# Antibody Fv design against a bacterial YlmC/YmxH family sporulation protein

Target sequence: MGCSINELKSKEVINVSDGKRLGFVKDIEVDTDDARLLAITVPGEGGIFARGRDIKIPWACIEHIGDDLIIVNMKNLTPRN

Starting Fv, numbered sequentially along each chain: VH: QVQLQQSGPELVKPGASVKMSCKASGYDFTYSFIGWVKQRTGQGLEWIGEILAYNGFTYYNEKFKDKATLTADKSSNTAYMQLSSLTSEDSAVYFCARIVVSQGHRVFYWGQGTTVTVSS VL: DIELTQSPASLSASVGETVTITCRASGNINGLLAWYQQKQGKSPQLLVYKASNLADGVPSRFSGSGSGTQYSLKINSLQPEDFGSYYCQHSLGANDYTFGGGTKLEIK

Modelled complex:
Amino acid sequence: MGCSINELKSKEVINVSDGKRLGFVKDIEVDTDDARLLAITVPGEGGIFARGRDIKIPWACIEHIGDDLIIVNMKNLTPRN
Amino acid sequence: QVQLQQSGPELVKPGASVKMSCKASGYDFTYSFIGWVKQRTGQGLEWIGEILAYNGFTYYNEKFKDKATLTADKSSNTAYMQLSSLTSEDSAVYFCARIVVSQGHRVFYWGQGTTVTVSS
Amino acid sequence: DIELTQSPASLSASVGETVTITCRASGNINGLLAWYQQKQGKSPQLLVYKASNLADGVPSRFSGSGSGTQYSLKINSLQPEDFGSYYCQHSLGANDYTFGGGTKLEIK
């Protein structure tokens, strides 16, 4: 089942390892050879008011993409850049 | 069709505990939050807390963290709230709500409510 | 914590009139405001989300507006079924669900 980019951006990202709300999907990274999703980018705790650098979440950390939420598990997350 | 069916009314004595249920159907219960809201007669709405059924994570309003305990059972699609050490201030209608997160906004779709009456 | 102040607390109006209910936030909530209708003895029902978007099935006589700290719900050409209470709500950040004090709308 597919999901538009606008639909993805409407979903809130929850890190279940620490319970933090990481905001909404801001950007995606795709493999242009295979059109595969490689990562999503979120602002981090605080949503659109989050401070600091965006967080890049590899596809492997995504446990579920639901109607409202994207569940990720990121015990050792390193901020993007 | 999305539905939240709450358990029936409760008449309880001060000092007791009560546990109410909220059975969900028609959507992906495991991967959504269920929130709980208090409404005393003729008064406004107070958010109590929320639970993610997937792993049992809870977020509580600080005012209620020593009053309310939220749990969920994924196999029965049912969320529960237990209220402890009941006083007359706990007499209210208690709503569960599916918290929908769409287009960057969290909004509530409500169950029918459970009336709790604390009477000596 | 951001507080919501609704006004008026109560309001009487006749069928066919247009009414406006306001909700003021103590800080910028960036349009993340919802409106709910609660008929007596019933649960709240979503009317408006993100300040101005009508929920599915809500009649077009309802409209929401506002930004920053000031928000309004307008009901054009009141109908008998519009009687009840109206609540605003913001949802900014985790554990940040605050409701306004409510506006009771009575039909004359």

All structures and binding outcomes here are computed predictions, not measurements.

## Heavy-chain I99→L, V100→L and S102→Y

Under these edits, the predicted interface becomes neither stronger nor weaker, so the starting design remains the running best. Heavy-chain positions 99 and 100, in CDR-H3, only graze target D68 before and after. Position 102 makes no lasting contact as either serine or tyrosine.

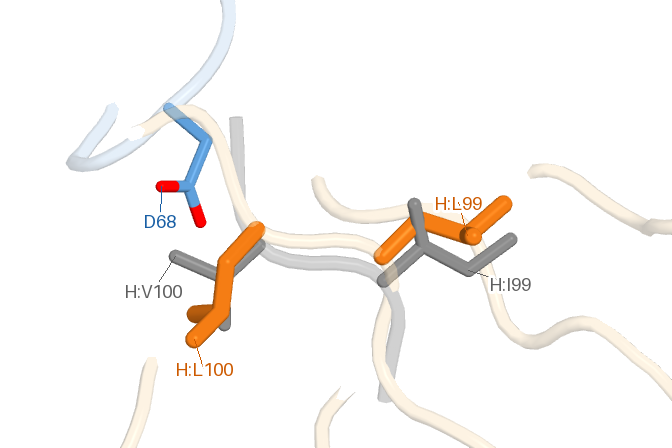
Heavy-chain I99→L and V100→L near target D68, with old side chains gray, new ones orange and target residues blue. The close-ups each come from a single predicted structure, whose polar contacts are dashed; the text counts only contacts that most of the models share.

## Heavy-chain S32→T, I99→T and G104→I

Calculations indicate that these edits are roughly neutral toward complex formation, and they are not kept. Both threonines stay at the fringe of the interface. Heavy-chain I104 rests against target F24, which glycine only brushed, but the added hydrophobic contact brings no net benefit.

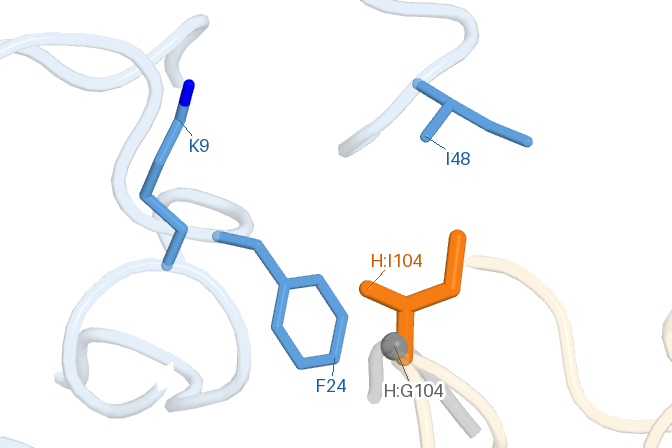
Heavy-chain G104→I with target K9, F24 and I48.

## Heavy-chain E50→I, L52→M and Y54→S

This CDR-H2 variant is predicted to bind far worse and is discarded. It has no reliable docked structure, so only the original contacts offer clues. Isoleucine cannot reproduce the salt bridge from heavy-chain E50 to target R21. Serine lacks the reach of heavy-chain Y54, which covers target V16 and I71 and hydrogen-bonds to target E63. Either loss could matter.

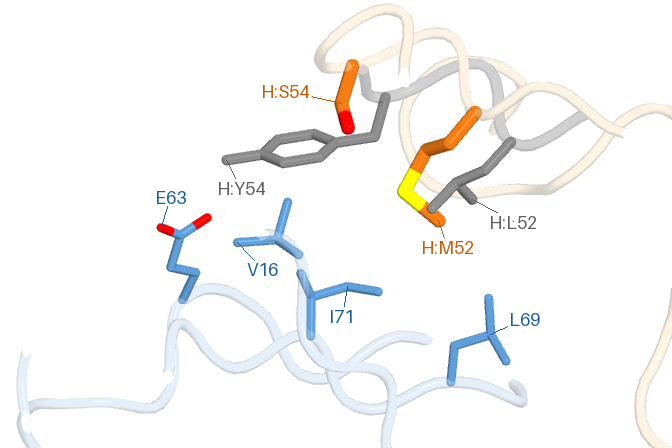
Heavy-chain L52→M and Y54→S with target V16, E63, L69 and I71.

## Heavy-chain F33→I, L52→F and G104→W

The modelled complex binds less tightly than the running best, which stands. Heavy-chain I33 retains target R21 and L69 but loses target I14. Heavy-chain F52 now meets target I14 and I71, and heavy-chain W104 meets target F24, while heavy-chain R106 stops leaning on target R21. The contacts do not clearly explain the decline.

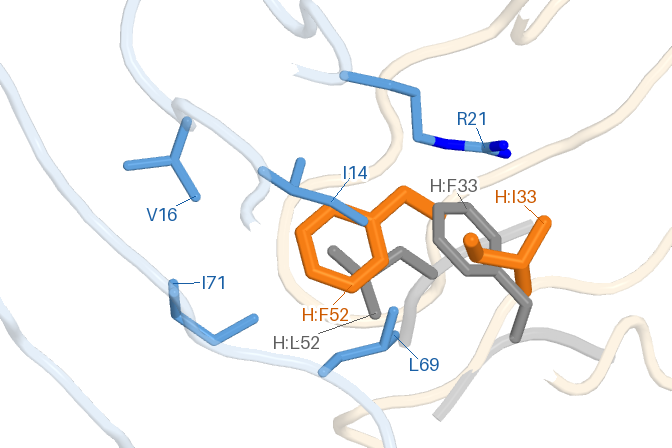
Heavy-chain F33→I and L52→F with target I14, V16, R21, L69 and I71.

## Heavy-chain L52→N, V101→F and R106→W

Carrying these edits, the binder forms a far weaker predicted interaction, and they are dropped. The placement of the Fv becomes uncertain. Tryptophan cannot replace the salt bridge from heavy-chain R106 to target E12. Phenylalanine may be too large where heavy-chain V101 fits against target F24 and D68, and asparagine puts a polar group beside hydrophobic target V16, L69 and I71.

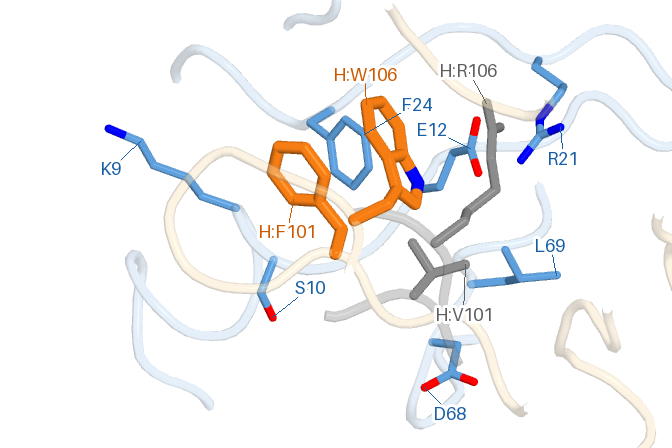
Heavy-chain V101→F and R106→W with target E12, R21, F24 and D68.

## Heavy-chain Q103→E and light-chain L92→Y

With this pair, computed binding stays about level, and the running best is unchanged. Light-chain Y92, in CDR-L3, lies against target F49 as leucine did. Heavy-chain E103 only skims the target, and the salt bridge from heavy-chain R98 to target D68 disappears without an evident net cost.

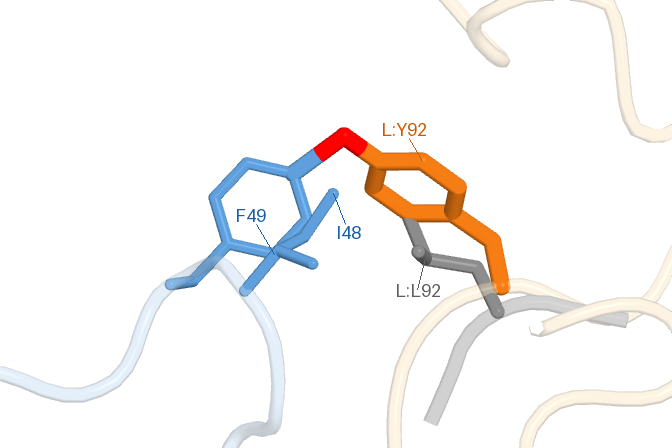
Light-chain L92→Y with target I48 and F49.

## Heavy-chain E50→D and F57→H

Calculations show little effect on complex formation, and neither edit is kept. Heavy-chain D50 preserves the salt bridge to target R21, suggesting that a shorter acid can serve. Heavy-chain H57 holds on to target G19 but gives up target D18.

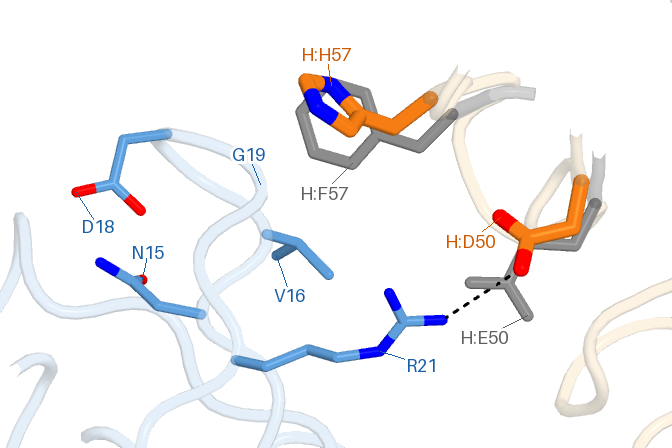
Heavy-chain E50→D and F57→H with target D18, G19 and R21.

## Heavy-chain V100→K and light-chain L92→N

This variant is expected to bind about the same, so the starting design stays. Heavy-chain K100 gains a salt bridge to target D68, while light-chain N92 loses target F49. The gain and loss may cancel, or both may be minor.

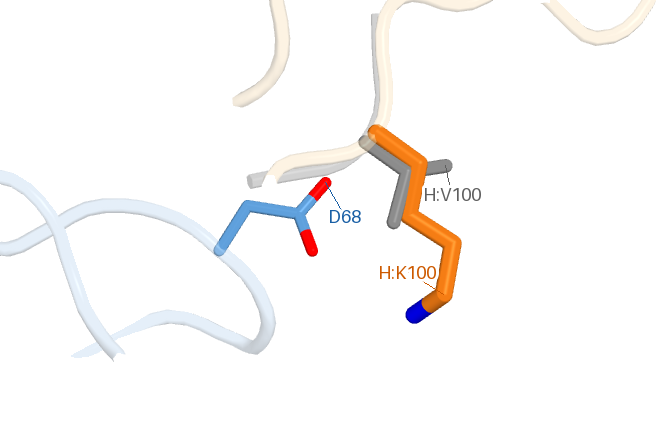
Heavy-chain V100→K with target D68.

## Heavy-chain Y54→E and Y59→M, light-chain A94→L

The complex is predicted to bind far less tightly, and the edits are discarded. No dependable binding geometry emerges. Glutamate at heavy-chain 54 would bring negative charge toward target E63 and remove the ring covering target V16 and I71. Methionine cannot make the hydrogen bond from heavy-chain Y59 to the target G19 backbone, and light-chain L94 may crowd target R21.

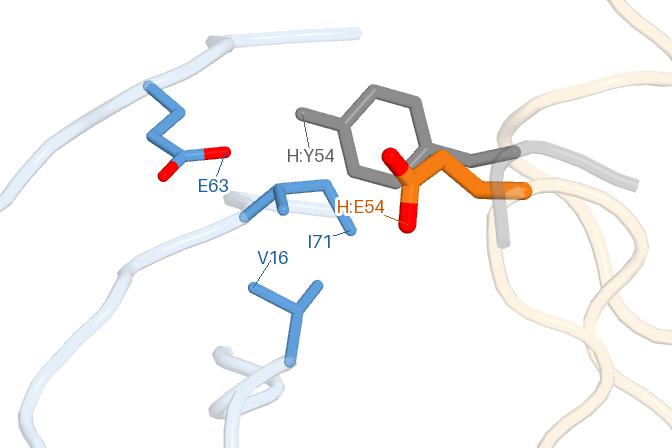
Heavy-chain Y54→E with target V16, E63 and I71.

## Heavy-chain V101→I and G104→R

Carrying these CDR-H3 edits, the binder forms a stronger predicted interaction and becomes the running best. Heavy-chain I101 keeps valine's contacts with target F24 and D68, including the backbone hydrogen bond to D68, and extends to target E12.

Heavy-chain R104 lies against target F24 and hydrogen-bonds to the backbone of target K9 and V25. Arginine plausibly suits this site because its long stem can cover a ring while its tip donates to carbonyls. The edits' separate shares are unknown.

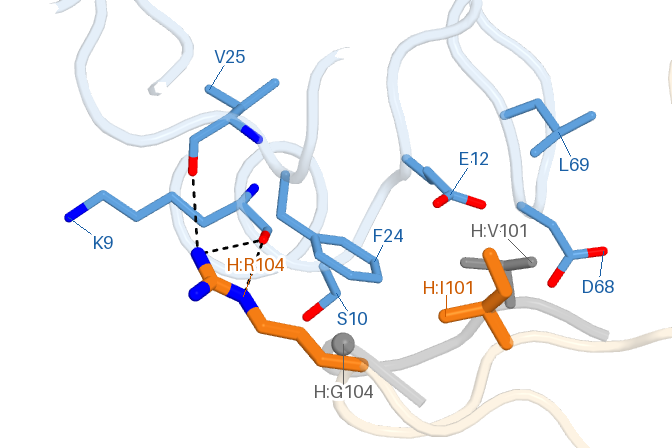
Heavy-chain V101→I and G104→R with target K9, E12, F24, V25 and D68.

## Heavy-chain N55→A, light-chain N30→Y and L92→Y

Under these edits, the modelled interface becomes stronger, and all are carried forward. Light-chain L92 has lost steady contact in the running best, and tyrosine restores packing with target F49. Heavy-chain A55 touches target V16 as asparagine did, while light-chain 30 stays clear of the target.

Elsewhere, heavy-chain Y31, R104 and R106 pick up target I71, S10 and F24, respectively. Light-chain L92→Y appeared earlier in a neutral variant, so any benefit from it may depend on context.

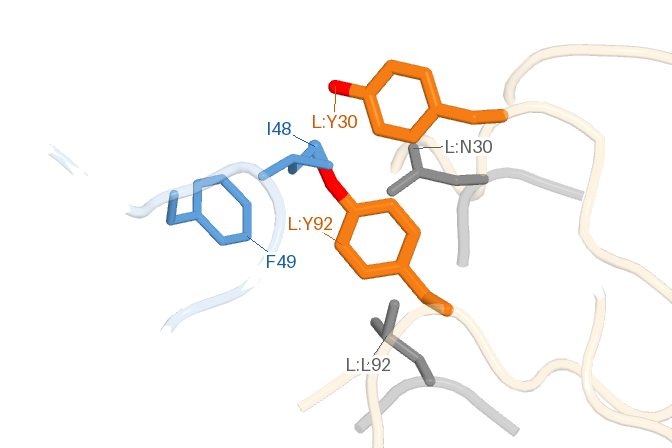
Light-chain L92→Y and N30→Y with target I48 and F49.

## Heavy-chain R98→P and R104→K, light-chain Y97→F

Calculations indicate that these edits disfavor complex formation, and they are not kept. Heavy-chain P98 loses the salt bridge to target D68. Heavy-chain K104 still lies along target S10 and F24 but lacks arginine's backbone hydrogen bonds, hinting that positive charge alone is insufficient. Light-chain 97 makes no stable contact either way.

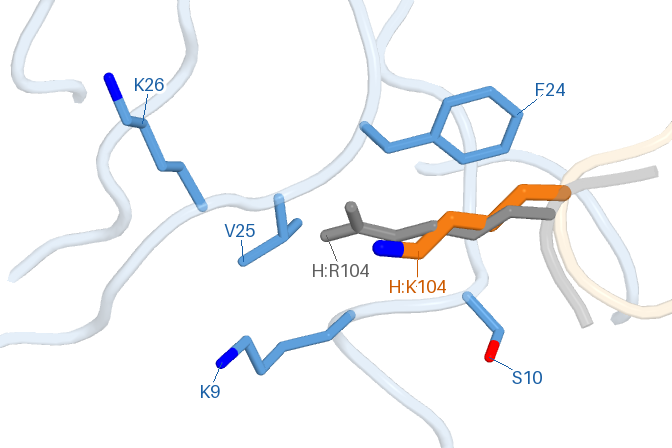
Heavy-chain R104→K with target K9, S10, F24 and V25.

## Heavy-chain Y31→R and Y59→F

This variant is predicted to bind far worse and is set aside. Its docking is too uncertain to interpret. Arginine replaces a CDR-H1 ring that rests on target H64 and I71, and phenylalanine removes the hydroxyl that bonds to the target G19 backbone. Either change could be responsible.

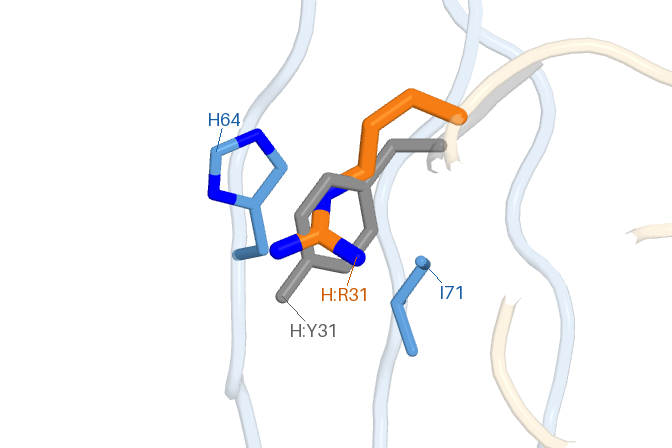
Heavy-chain Y31→R with target H64 and I71.

## Heavy-chain F33→L, light-chain L32→Y and N95→L

The computed complex binds more tightly, and this variant becomes the running best. Heavy-chain L33 keeps target L69 but releases target I14 and R21. Heavy-chain L52 now contacts target I71 as heavy-chain Y31 leaves it. Light-chain 32 remains out of contact, and light-chain 95 still only grazes target R21. Better seating of the loops is possible, but the contacts do not establish a cause.

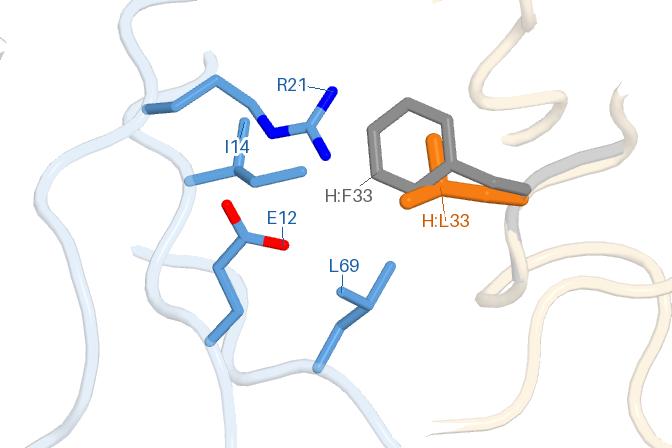
Heavy-chain F33→L with target I14, R21 and L69.

## Heavy-chain L33→G and Y54→I

Carrying these edits, the binder forms a weaker predicted interaction, and the running best stands. Heavy-chain G33 has no side chain to meet target L69. Heavy-chain I54 scarcely reaches target I71 and loses both target V16 and the hydrogen bond to target E63. Neighboring heavy-chain L52 and A55 also lose packing, suggesting a looser hold on this hydrophobic patch.

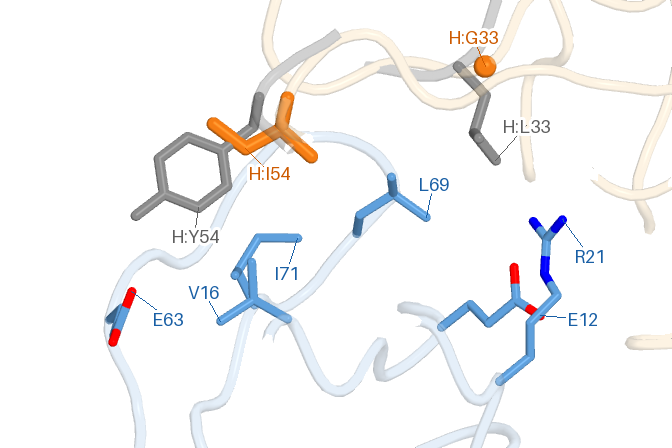
Heavy-chain L33→G and Y54→I with target V16, E63, L69 and I71.

## Heavy-chain E50→W and R104→Y

Under this pair, the predicted interface becomes far weaker, and both edits are dropped. Heavy-chain W50 forfeits the salt bridge to target R21. Heavy-chain Y104 contacts target F24 and I48 but loses the backbone hydrogen bonds to target K9 and V25. Heavy-chain Y59 also loses its bond to target G19. The new aromatic packing apparently cannot compensate.

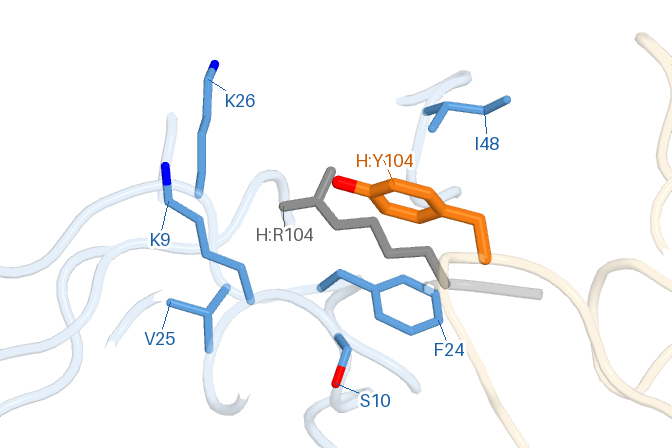
Heavy-chain R104→Y with target K9, F24, V25 and I48.

## The overall best and what the target favors

The best design carries heavy-chain F33→L, N55→A, V101→I and G104→R, with light-chain N30→Y, L32→Y, L92→Y and N95→L. It is predicted to bind far better than the start, with a confidently modelled interface.

Final sequence: VH: QVQLQQSGPELVKPGASVKMSCKASGYDFTYSLIGWVKQRTGQGLEWIGEILAYAGFTYYNEKFKDKATLTADKSSNTAYMQLSSLTSEDSAVYFCARIVISQRHRVFYWGQGTTVTVSS VL: DIELTQSPASLSASVGETVTITCRASGNIYGYLAWYQQKQGKSPQLLVYKASNLADGVPSRFSGSGSGTQYSLKINSLQPEDFGSYYCQHSYGALDYTFGGGTKLEIK

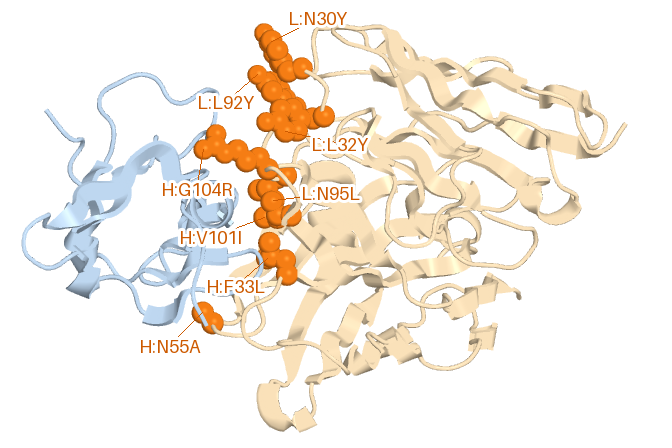
The final complex, with the target pale blue, the binder pale orange and side chains that differ from the start as orange spheres.

The predictions favor an interface carried mainly by the heavy chain, although no variant isolates a single edit. Target I14, V16, L69 and I71 suit hydrophobic cover from heavy-chain L33, L52, Y54 and A55. Tyrosines at heavy-chain 54 and 59 also supply hydrogen bonds to target E63 and the G19 backbone. Heavy-chain Y31 covers target H64, and light-chain Y92 covers target I48 and F49.

The favored charges are an acid at heavy-chain 50 facing target R21, and arginines at heavy-chain 106 and 98 facing target E12 and D68, though the D68 bridge seems less essential. Around target F24, the predictions favor isoleucine at heavy-chain 101 and an arginine at heavy-chain 104 that reaches the target backbone.

They argue against losing the acid at heavy-chain 50, replacing tyrosine at heavy-chain 54 or 59, or trading heavy-chain R104 for lysine or tyrosine. Extra bulk that sacrifices these polar contacts is best avoided.